The target was zinc finger SWIM domain-containing protein 7, isoform X2, from the legume tribe Phaseoleae, and the sequence used may cover only one domain of it.

Target sequence: MSASSVVAETIWKEIESTHTVNDDHLWSLHFLFGKNFEGATRIVDLRGVSKISAHPSGRFIFQVNPKEKTSIFVLLKTFALVIHSSMMLSTECKHQLAARLAASLGSYVEVKVSDEELAALLSKI

Starting binder, a 67-residue minibinder: MSLTKRLDLAILKQDIRRIMNSGGGRDYRSLRIERREFRREYSDDEEFAEAIDAVFDEAEEEARRRQ

Predicted complex (target, then binder):
Amino acid sequence: MSASSVVAETIWKEIESTHTVNDDHLWSLHFLFGKNFEGATRIVDLRGVSKISAHPSGRFIFQVNPKEKTSIFVLLKTFALVIHSSMMLSTECKHQLAARLAASLGSYVEVKVSDEELAALLSKI
Amino acid sequence: MSLTKRLDLAILKQDIRRIMNSGGGRDYRSLRIERREFRREYSDDEEFAEAIDAVFDEAEEEARRRQ
Repeated sequence: MSASSVVAETIWKEIESTHTVNDDHLWSLHFLFGKNFEGATRIVDLRGVSKISAHPSGRFIFQVNPKEKTSIFVLLKTFALVIHSSMMLSTECKHQLAARLAASLGSYVEVKVSDEELAALLSKI
Repeated sequence: MSLTKRLDLAILKQDIRRIMNSGGGRDYRSLRIERREFRREYSDDEEFAEAIDAVFDEAEEEARRRQ
């Protein structure tokens, strides 16, 4: 695990535990992720992250930019599980950062579906 | 205030710290030019404009103390 990954994880843990983000967090995440983080903040501001929650299982997935021609799906089983993912600094990171930021702040559109509907959605990926 | 505007403000604070740590009166003039351009871009958001003004006011006050 790189030093930048350890720093990022520490920042994410603080945001997730408080459900708030301060200016130092914003600057640090921007320093680490650059344009990807800038893009993630725009996605969250535009309500581009949806949490698709299924009942009765309680399973969920995040859908990013559902109005785009291609939707990006981000699976967050638990915050702890996502934290251990090998997310790297890349251009593809923008949508994962948006989902994580929205999830930690509660800044998402919630969509409730059945377990059967979620399974159908996932089969198309 | 939107996350994008908050991020811009956080970046602005760091840019100002860098300018102030480098010193010099020419950096102060550059700061006032940036102030006008930055505030014009977000003039439709009074809360954000006030936050920008507070950041620049603090920096300008510190610059005066160093003279």

The site was mostly helical. It ran from the target's V21 and acidic D23, past L26, W27, H30, F37 and E38, to a patch formed by T41, R42, V44, D45, L101 and L105. The binder lay across it with its first helix. Each round made substitutions in the working design, meaning the best binder so far, and was judged against it. All structures and effects described here are a model's predictions, unverified by experiment.

Round 1 tried T4V+L7F+A10M. The binder's T4 had hydrogen-bonded to target T41 and D45, L7 had rested on target L26, H30, F37 and E38, and A10 on target D23. With these in place, the binder was predicted to be about as tight as before, and the starting design stayed. V4 kept the backbone bond to D45 and lay against T41 and R42, F7 shifted to W27 and H30, and M10 reached D23, L26 and W27. New nonpolar contact may have offset the losses, which included threonine's side-chain bonds and the salt bridge from binder K13 to D23.

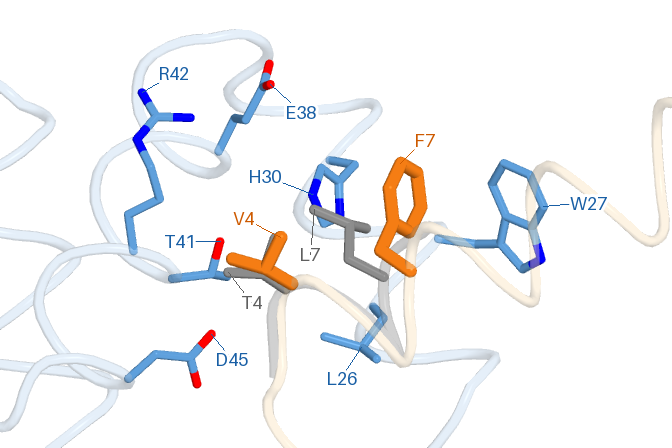
L7F and T4V near target W27, H30, T41 and D45, with old side chains in gray, new ones in orange and target residues in blue. Dashes in these pictures mark polar contacts in a single prediction; a bond that most other predictions lack is treated as absent in the text.

Round 2 brought S2Y+A10Y. The binder's loop residue S2 had only grazed target D45, while A10 sat against target D23. Due to this pair, the modelled interaction was severely undermined, and both were dropped. No reliable pose emerged. Tyrosine may have been too broad and rigid for a spot that had accepted flexible methionine, though S2Y could also have been responsible.

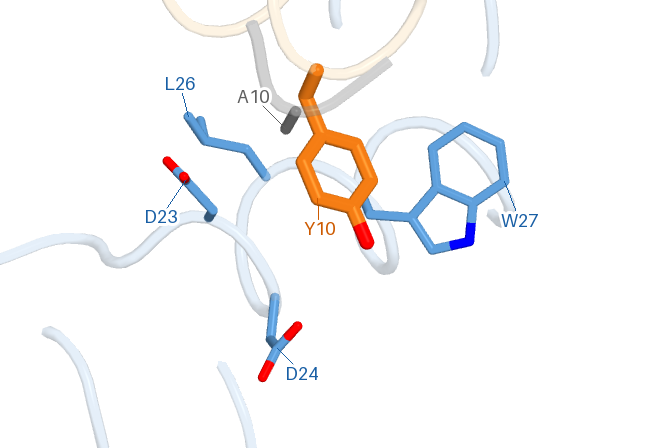
A10Y beside target D23, D24, L26 and W27.

Round 3 tested L3G+R6W. The binder's L3 had nestled against target T41, V44 and L105, with a backbone hydrogen bond to D45. R6 had touched target V21 and L26, bonded to the V21 backbone and formed a salt bridge with D23. The resulting interface was likely worse than the working design's and was not kept. The binder adopted a different pose, with G3 brushing target D115 and E116 and W6 brushing A119. Removing the leucine plausibly cost it an anchor, although the bulky tryptophan may have contributed.

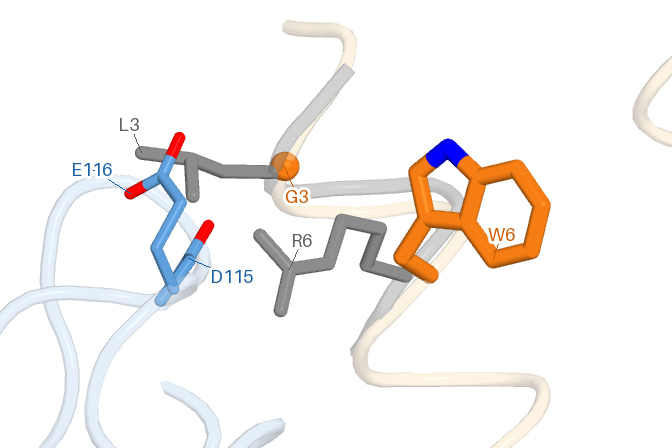
L3G and R6W, with the old binder laid onto the new pose and target D115 and E116 drawn.

Round 4 introduced I11L+Q14H. The binder's I11 had leaned on target H30, and Q14 on target W27. Once these were made, the binder was predicted to bind more tightly, and it became the working design. L11 still met H30, while H14 both lay against W27 and hydrogen-bonded to it. Histidine offers a flat ring with polar nitrogens, a sensible partner for tryptophan, and leucine suits a helix better than isoleucine does. Either could explain the gain, which came even though R6 lost its salt bridge to D23.

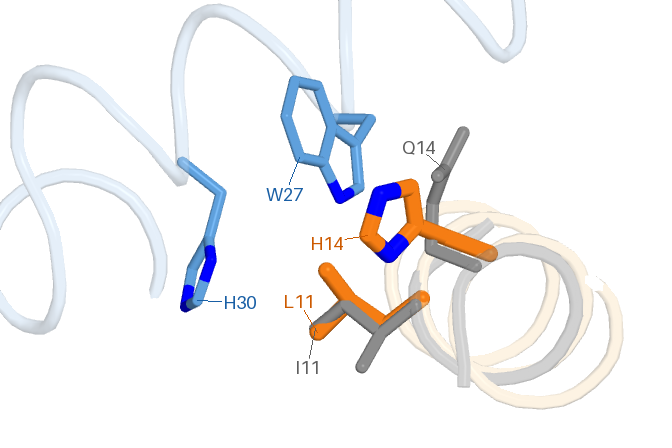
I11L and Q14H with target W27 and H30.

Round 5 made R6I+A10S. The binder's R6 still touched target V21 and L26 and bonded to the V21 backbone, and A10 still met target D23. Under these substitutions, the computed interaction was essentially undisturbed, so the working design stood. I6 hardly reached L26, while S10 hydrogen-bonded to D23 and touched L26. Either the arginine had contributed little or the serine made up for it.

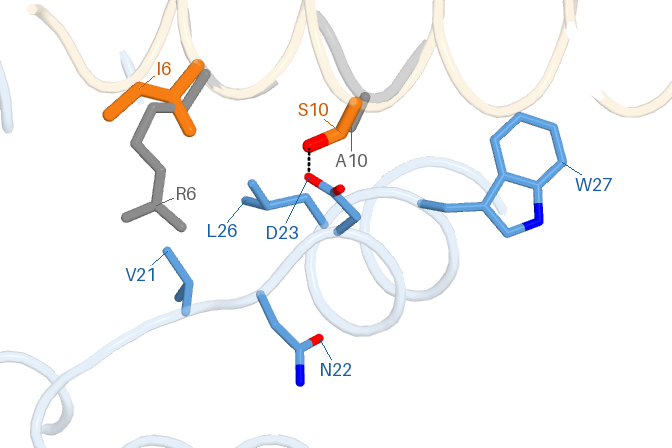
A10S and R6I near target V21, D23, L26 and W27.

Round 6 tried A10G+K13Y. Both binder positions had faced target D23, A10 through close packing and K13 through a salt bridge. This interface was likely far worse than the working design's and was discarded. Neither new residue held a steady contact, and the return of the salt bridge between R6 and D23 did not compensate. Glycine tends to loosen a helix and tyrosine lacks lysine's positive charge, so both probably weakened the hold around D23.

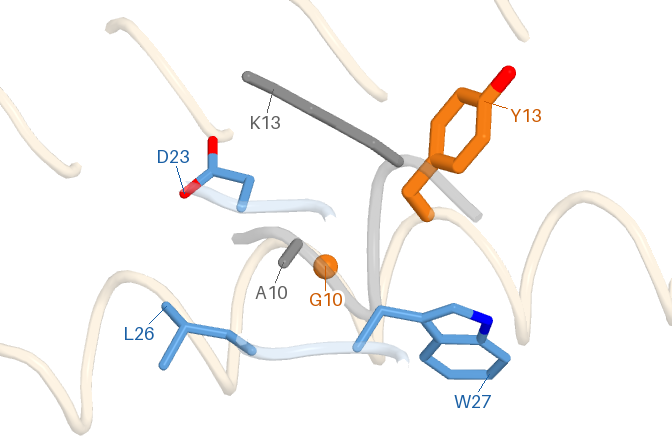
A10G and K13Y near target D23, L26 and W27.

Round 7 combined D15E+R40A+D44N, in the binder's first helix, second helix and a loop, respectively. None had been in steady contact with the target. With all three introduced, the binder was expected to be neither tighter nor weaker, and they were set aside. The new residues also stayed clear of the target, which probably explains the indifference.

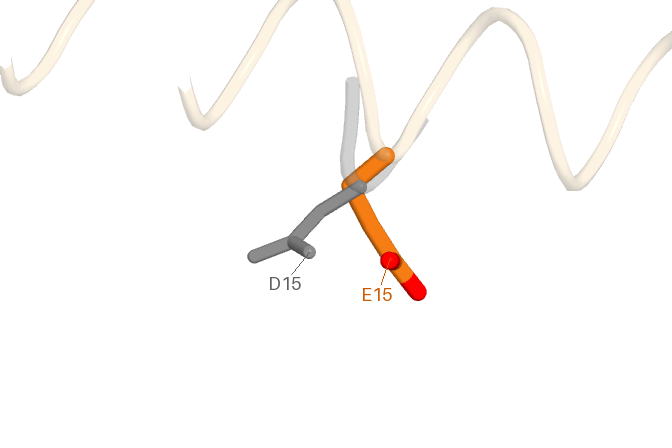
D15E, with no target residue close enough to draw.

Round 8 tested L3N+L7Y+K13Q. The binder's L3 had touched target T41, V44, L105 and by now L101, L7 had covered target L26, H30, F37 and E38, and K13 had paired with target D23. Owing to this set, the predicted interaction was badly undermined, and it was rejected. The model could not place the binder with confidence. Polar groups had entered two largely nonpolar contacts just as a charge pair was removed, and any of these could have done the damage.

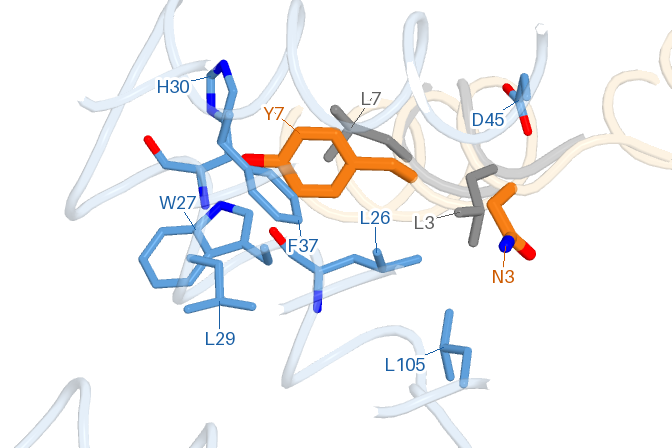
L7Y and L3N, with the variant laid onto the earlier pose near target L26, H30, F37, D45 and L105.

Round 9 made L3N+T4F+H14V. Binder L3 had occupied the patch around target V44, T4 had hydrogen-bonded to target D45, and H14 to target W27. The variant's interface was likely much poorer than the working design's, which was retained. Again there was no dependable pose. Phenylalanine and valine side chains cannot make those hydrogen bonds, so both ends of the contact may have loosened. L3N, shared with round 8, was also a suspect.

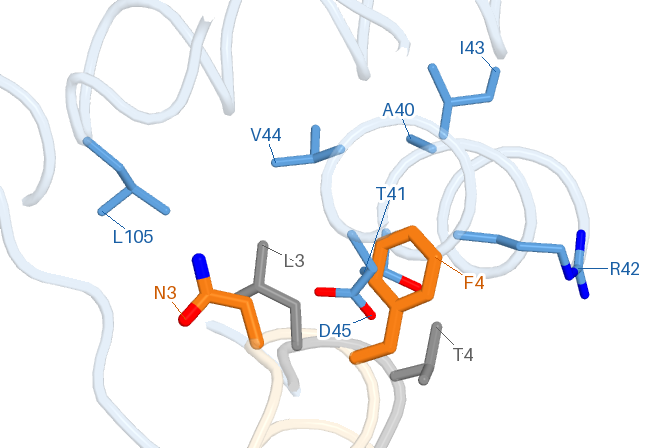
T4F and L3N, with the variant laid onto the earlier pose near target T41, V44, D45 and L105.

Round 10 brought R6A+L12I. The binder's R6 had engaged target V21 and L26, while L12 had no lasting target contact. Once the pair was introduced, the binder was predicted to be tighter, and it took over as the working design. A6 merely skimmed L26 and I12 stayed off the target, while A10 gained contact with L26 and L3 lost L101. The contacts do not clearly explain the gain. Trading a long, flexible arginine for helix-friendly alanine may have let the helix settle, but L12I was never tested separately.

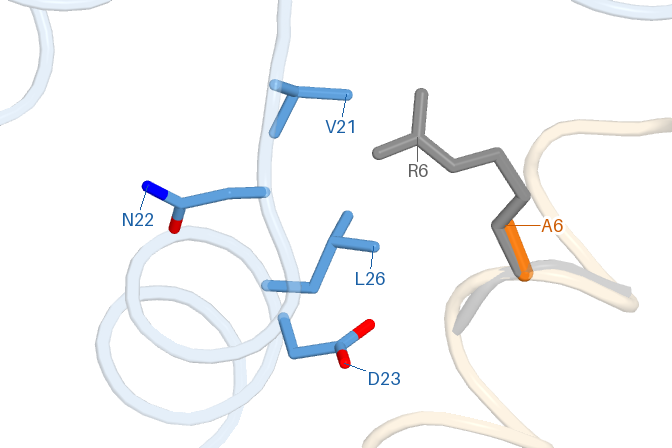
R6A near target V21, N22, D23 and L26.

Round 11 tried M20L+E50R, in the binder's first and third helices, where neither residue had steadily touched the target. These left the modelled interaction about as it was and were not adopted. The replacements made no contacts of their own, and although L3 regained target L101, that brought no evident benefit.

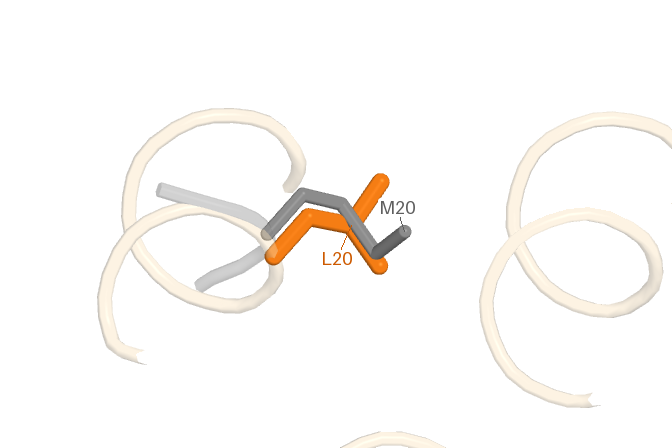
M20L, with no target residue near enough to show.

Round 12 tested L11E+K13D. At this point binder L11 lay against target W27 and H30, and K13 had its salt bridge to target D23. The new interface was likely far inferior to the working design's, and the pair was dropped. No trustworthy pose was found. Aspartate would put a negative charge beside D23, and glutamate would push another against aromatic rings, so repulsion and the cost of burying charge were both plausible causes.

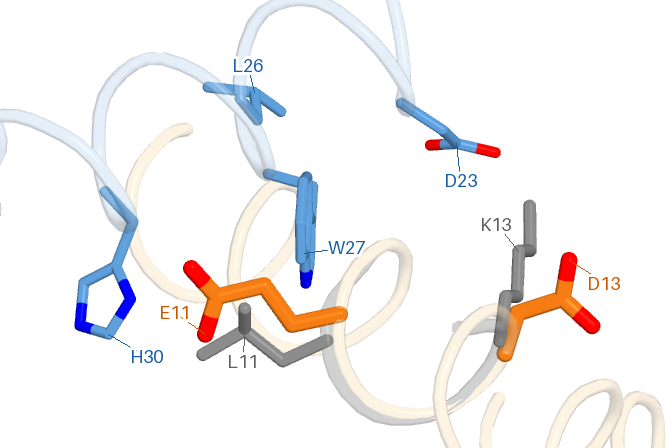
L11E and K13D, with the variant laid onto the earlier pose near target D23, W27 and H30.

Round 13 introduced S2N+L11Y. Binder S2 had scarcely reached target D45, and L11 had rested on target W27 and H30. With these substitutions, the binder was predicted to be much weaker, so the working design stayed. N2 now touched D45, and Y11 met both rings and hydrogen-bonded to H30. However, H14 lost its hydrogen bond to W27 and L7 its contact with target E38. The larger tyrosine may have displaced its neighbors, though S2N was not ruled out. New contacts at a substituted position can accompany a poorer interface overall.

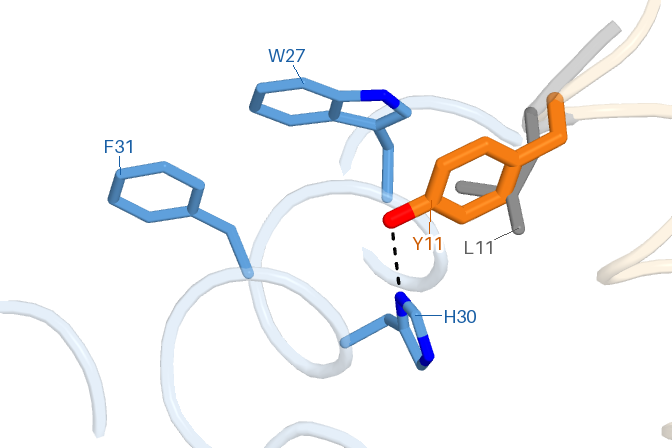
L11Y with target W27, H30 and F31.

Round 14 combined G24S+E34R+F38Y, the first in a binder loop and the others in its second helix. None had a steady contact with the target. Due to this trio, the computed interaction was reinforced, and all three were carried forward. The new residues did not engage the target either, so contacts offer no explanation. An indirect effect on the binder's fold or overall charge was possible.

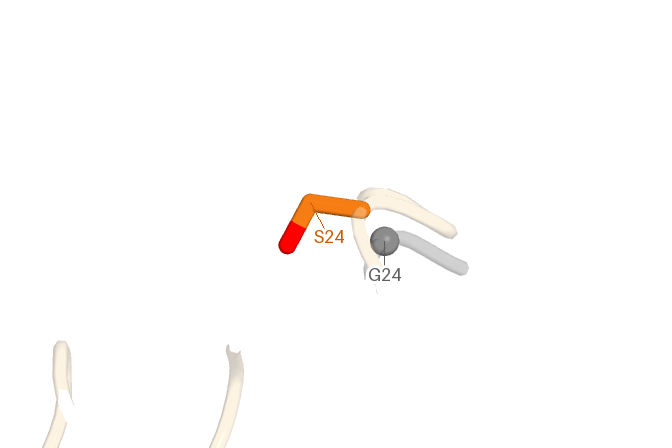
G24S, with no target residue within drawing range.

Round 15 made Y28F+I33E, at second-helix positions of the binder that had stayed off the target. The interface was likely on a par with the working design's, which remained in place. Neither replacement reached the target, and the binder apparently tolerated both the lost hydroxyl and the added charge.

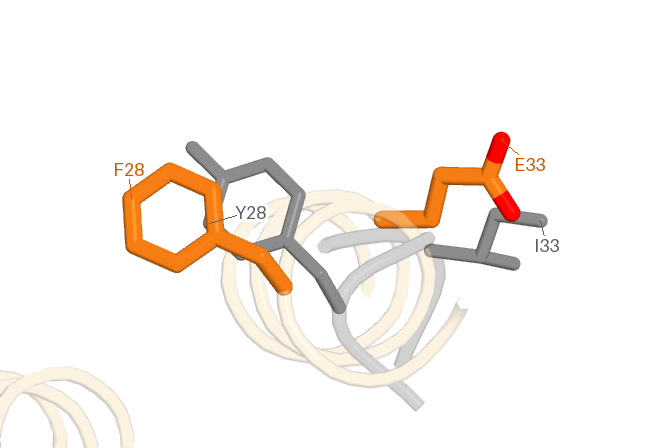
Y28F and I33E, with no target residue close enough to draw.

Round 16 tried D15E+A54E, in the binder's first and third helices, again at positions without steady target contact. Once they were introduced, predicted binding was about the same, and they were left out. Both glutamates remained away from the interface, consistent with the neutral result that included D15E in round 7.

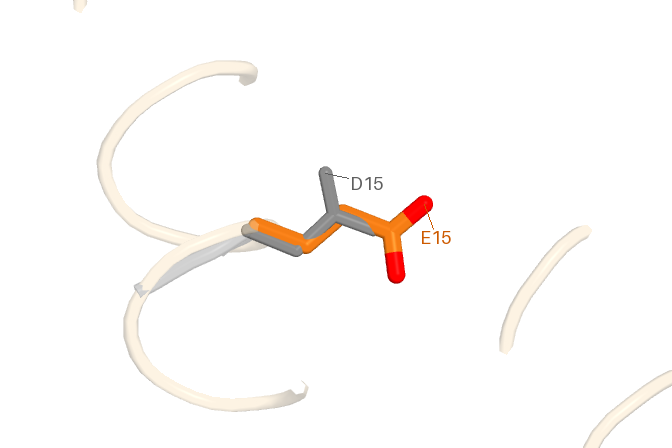
D15E, shown without target residues because none lay nearby.

Round 17 tested L3K+A6F+L7W. Binder L3 had sat among target T41, V44, L101 and L105, A6 had just grazed target L26, and L7 had lain over target L26, H30, F37 and E38. As a result of these changes, the modelled interaction was greatly undermined, and they were discarded. The binder had no convincing pose. Lysine brought charge to a nonpolar patch, and two large adjacent rings may have kept the helix from seating.

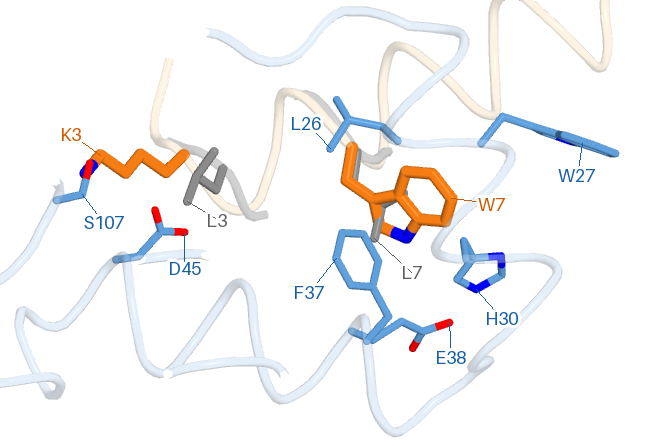
L7W and L3K, with the variant laid onto the earlier pose near target L26, H30, F37 and D45.

Round 18 brought L3A+A10L+L11N. Binder L3 had filled the patch around target V44, A10 had touched target D23 and L26, and L11 target H30. This interface was likely far worse than the working design's and was not kept. Its pose was too uncertain to interpret. Alanine probably left a gap and asparagine gave up nonpolar contact, while the part played by A10L was unclear, since methionine had been tolerated there.

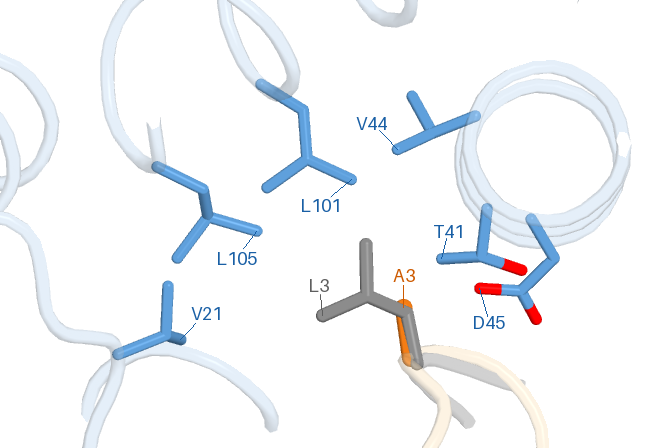
L3A near target T41, V44, D45, L101 and L105.

The best design overall came from round 14 and carried R6A+I11L+L12I+Q14H+G24S+E34R+F38Y. It was predicted to bind far better than the starting binder, with a confidently modelled interface.

Final sequence: MSLTKALDLALIKHDIRRIMNSGSGRDYRSLRIRRREYRREYSDDEEFAEAIDAVFDEAEEEARRRQ

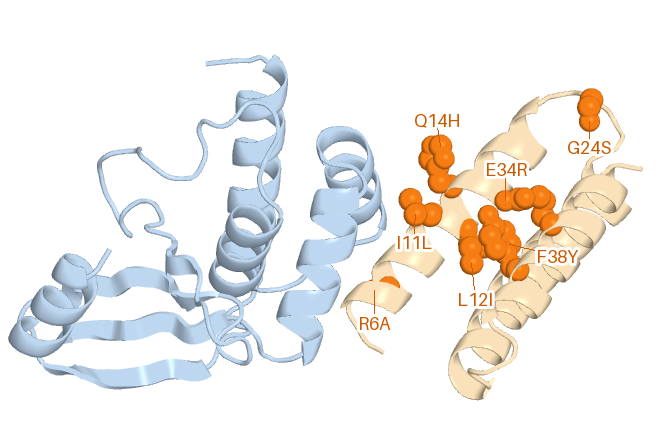
The whole final complex, with the target in pale blue, the binder in pale orange and side chains that differ from the start as orange spheres.

For this target, the predictions favored a single contacting helix with moderately sized nonpolar side chains and a few well-placed polar ones. Binder position 3 favored leucine against target T41, V44, L101 and L105, with its backbone bonded to D45. Every variant that made it smaller, polar or charged fared worse, though always alongside other substitutions. Leucine also suited position 7, over target L26, H30, F37 and E38, and position 11, against H30. The favored polar partners were threonine at 4 for target D45, lysine at 13 for D23 and histidine at 14 for W27. Alanine served at 6 and 10, near target L26.

There was some latitude: valine at 4, isoleucine at 6, phenylalanine at 7 and serine or methionine at 10 all appeared in neutral combinations. The predictions disfavored combinations with aromatic rings at 6, 10 or 11, tyrosine or tryptophan at 7, glycine at 3 or 10, or acidic residues at 11 and 13. Substitutions away from the interface were mostly neutral, but one set improved predicted binding, so the rest of the binder was worth exploring too.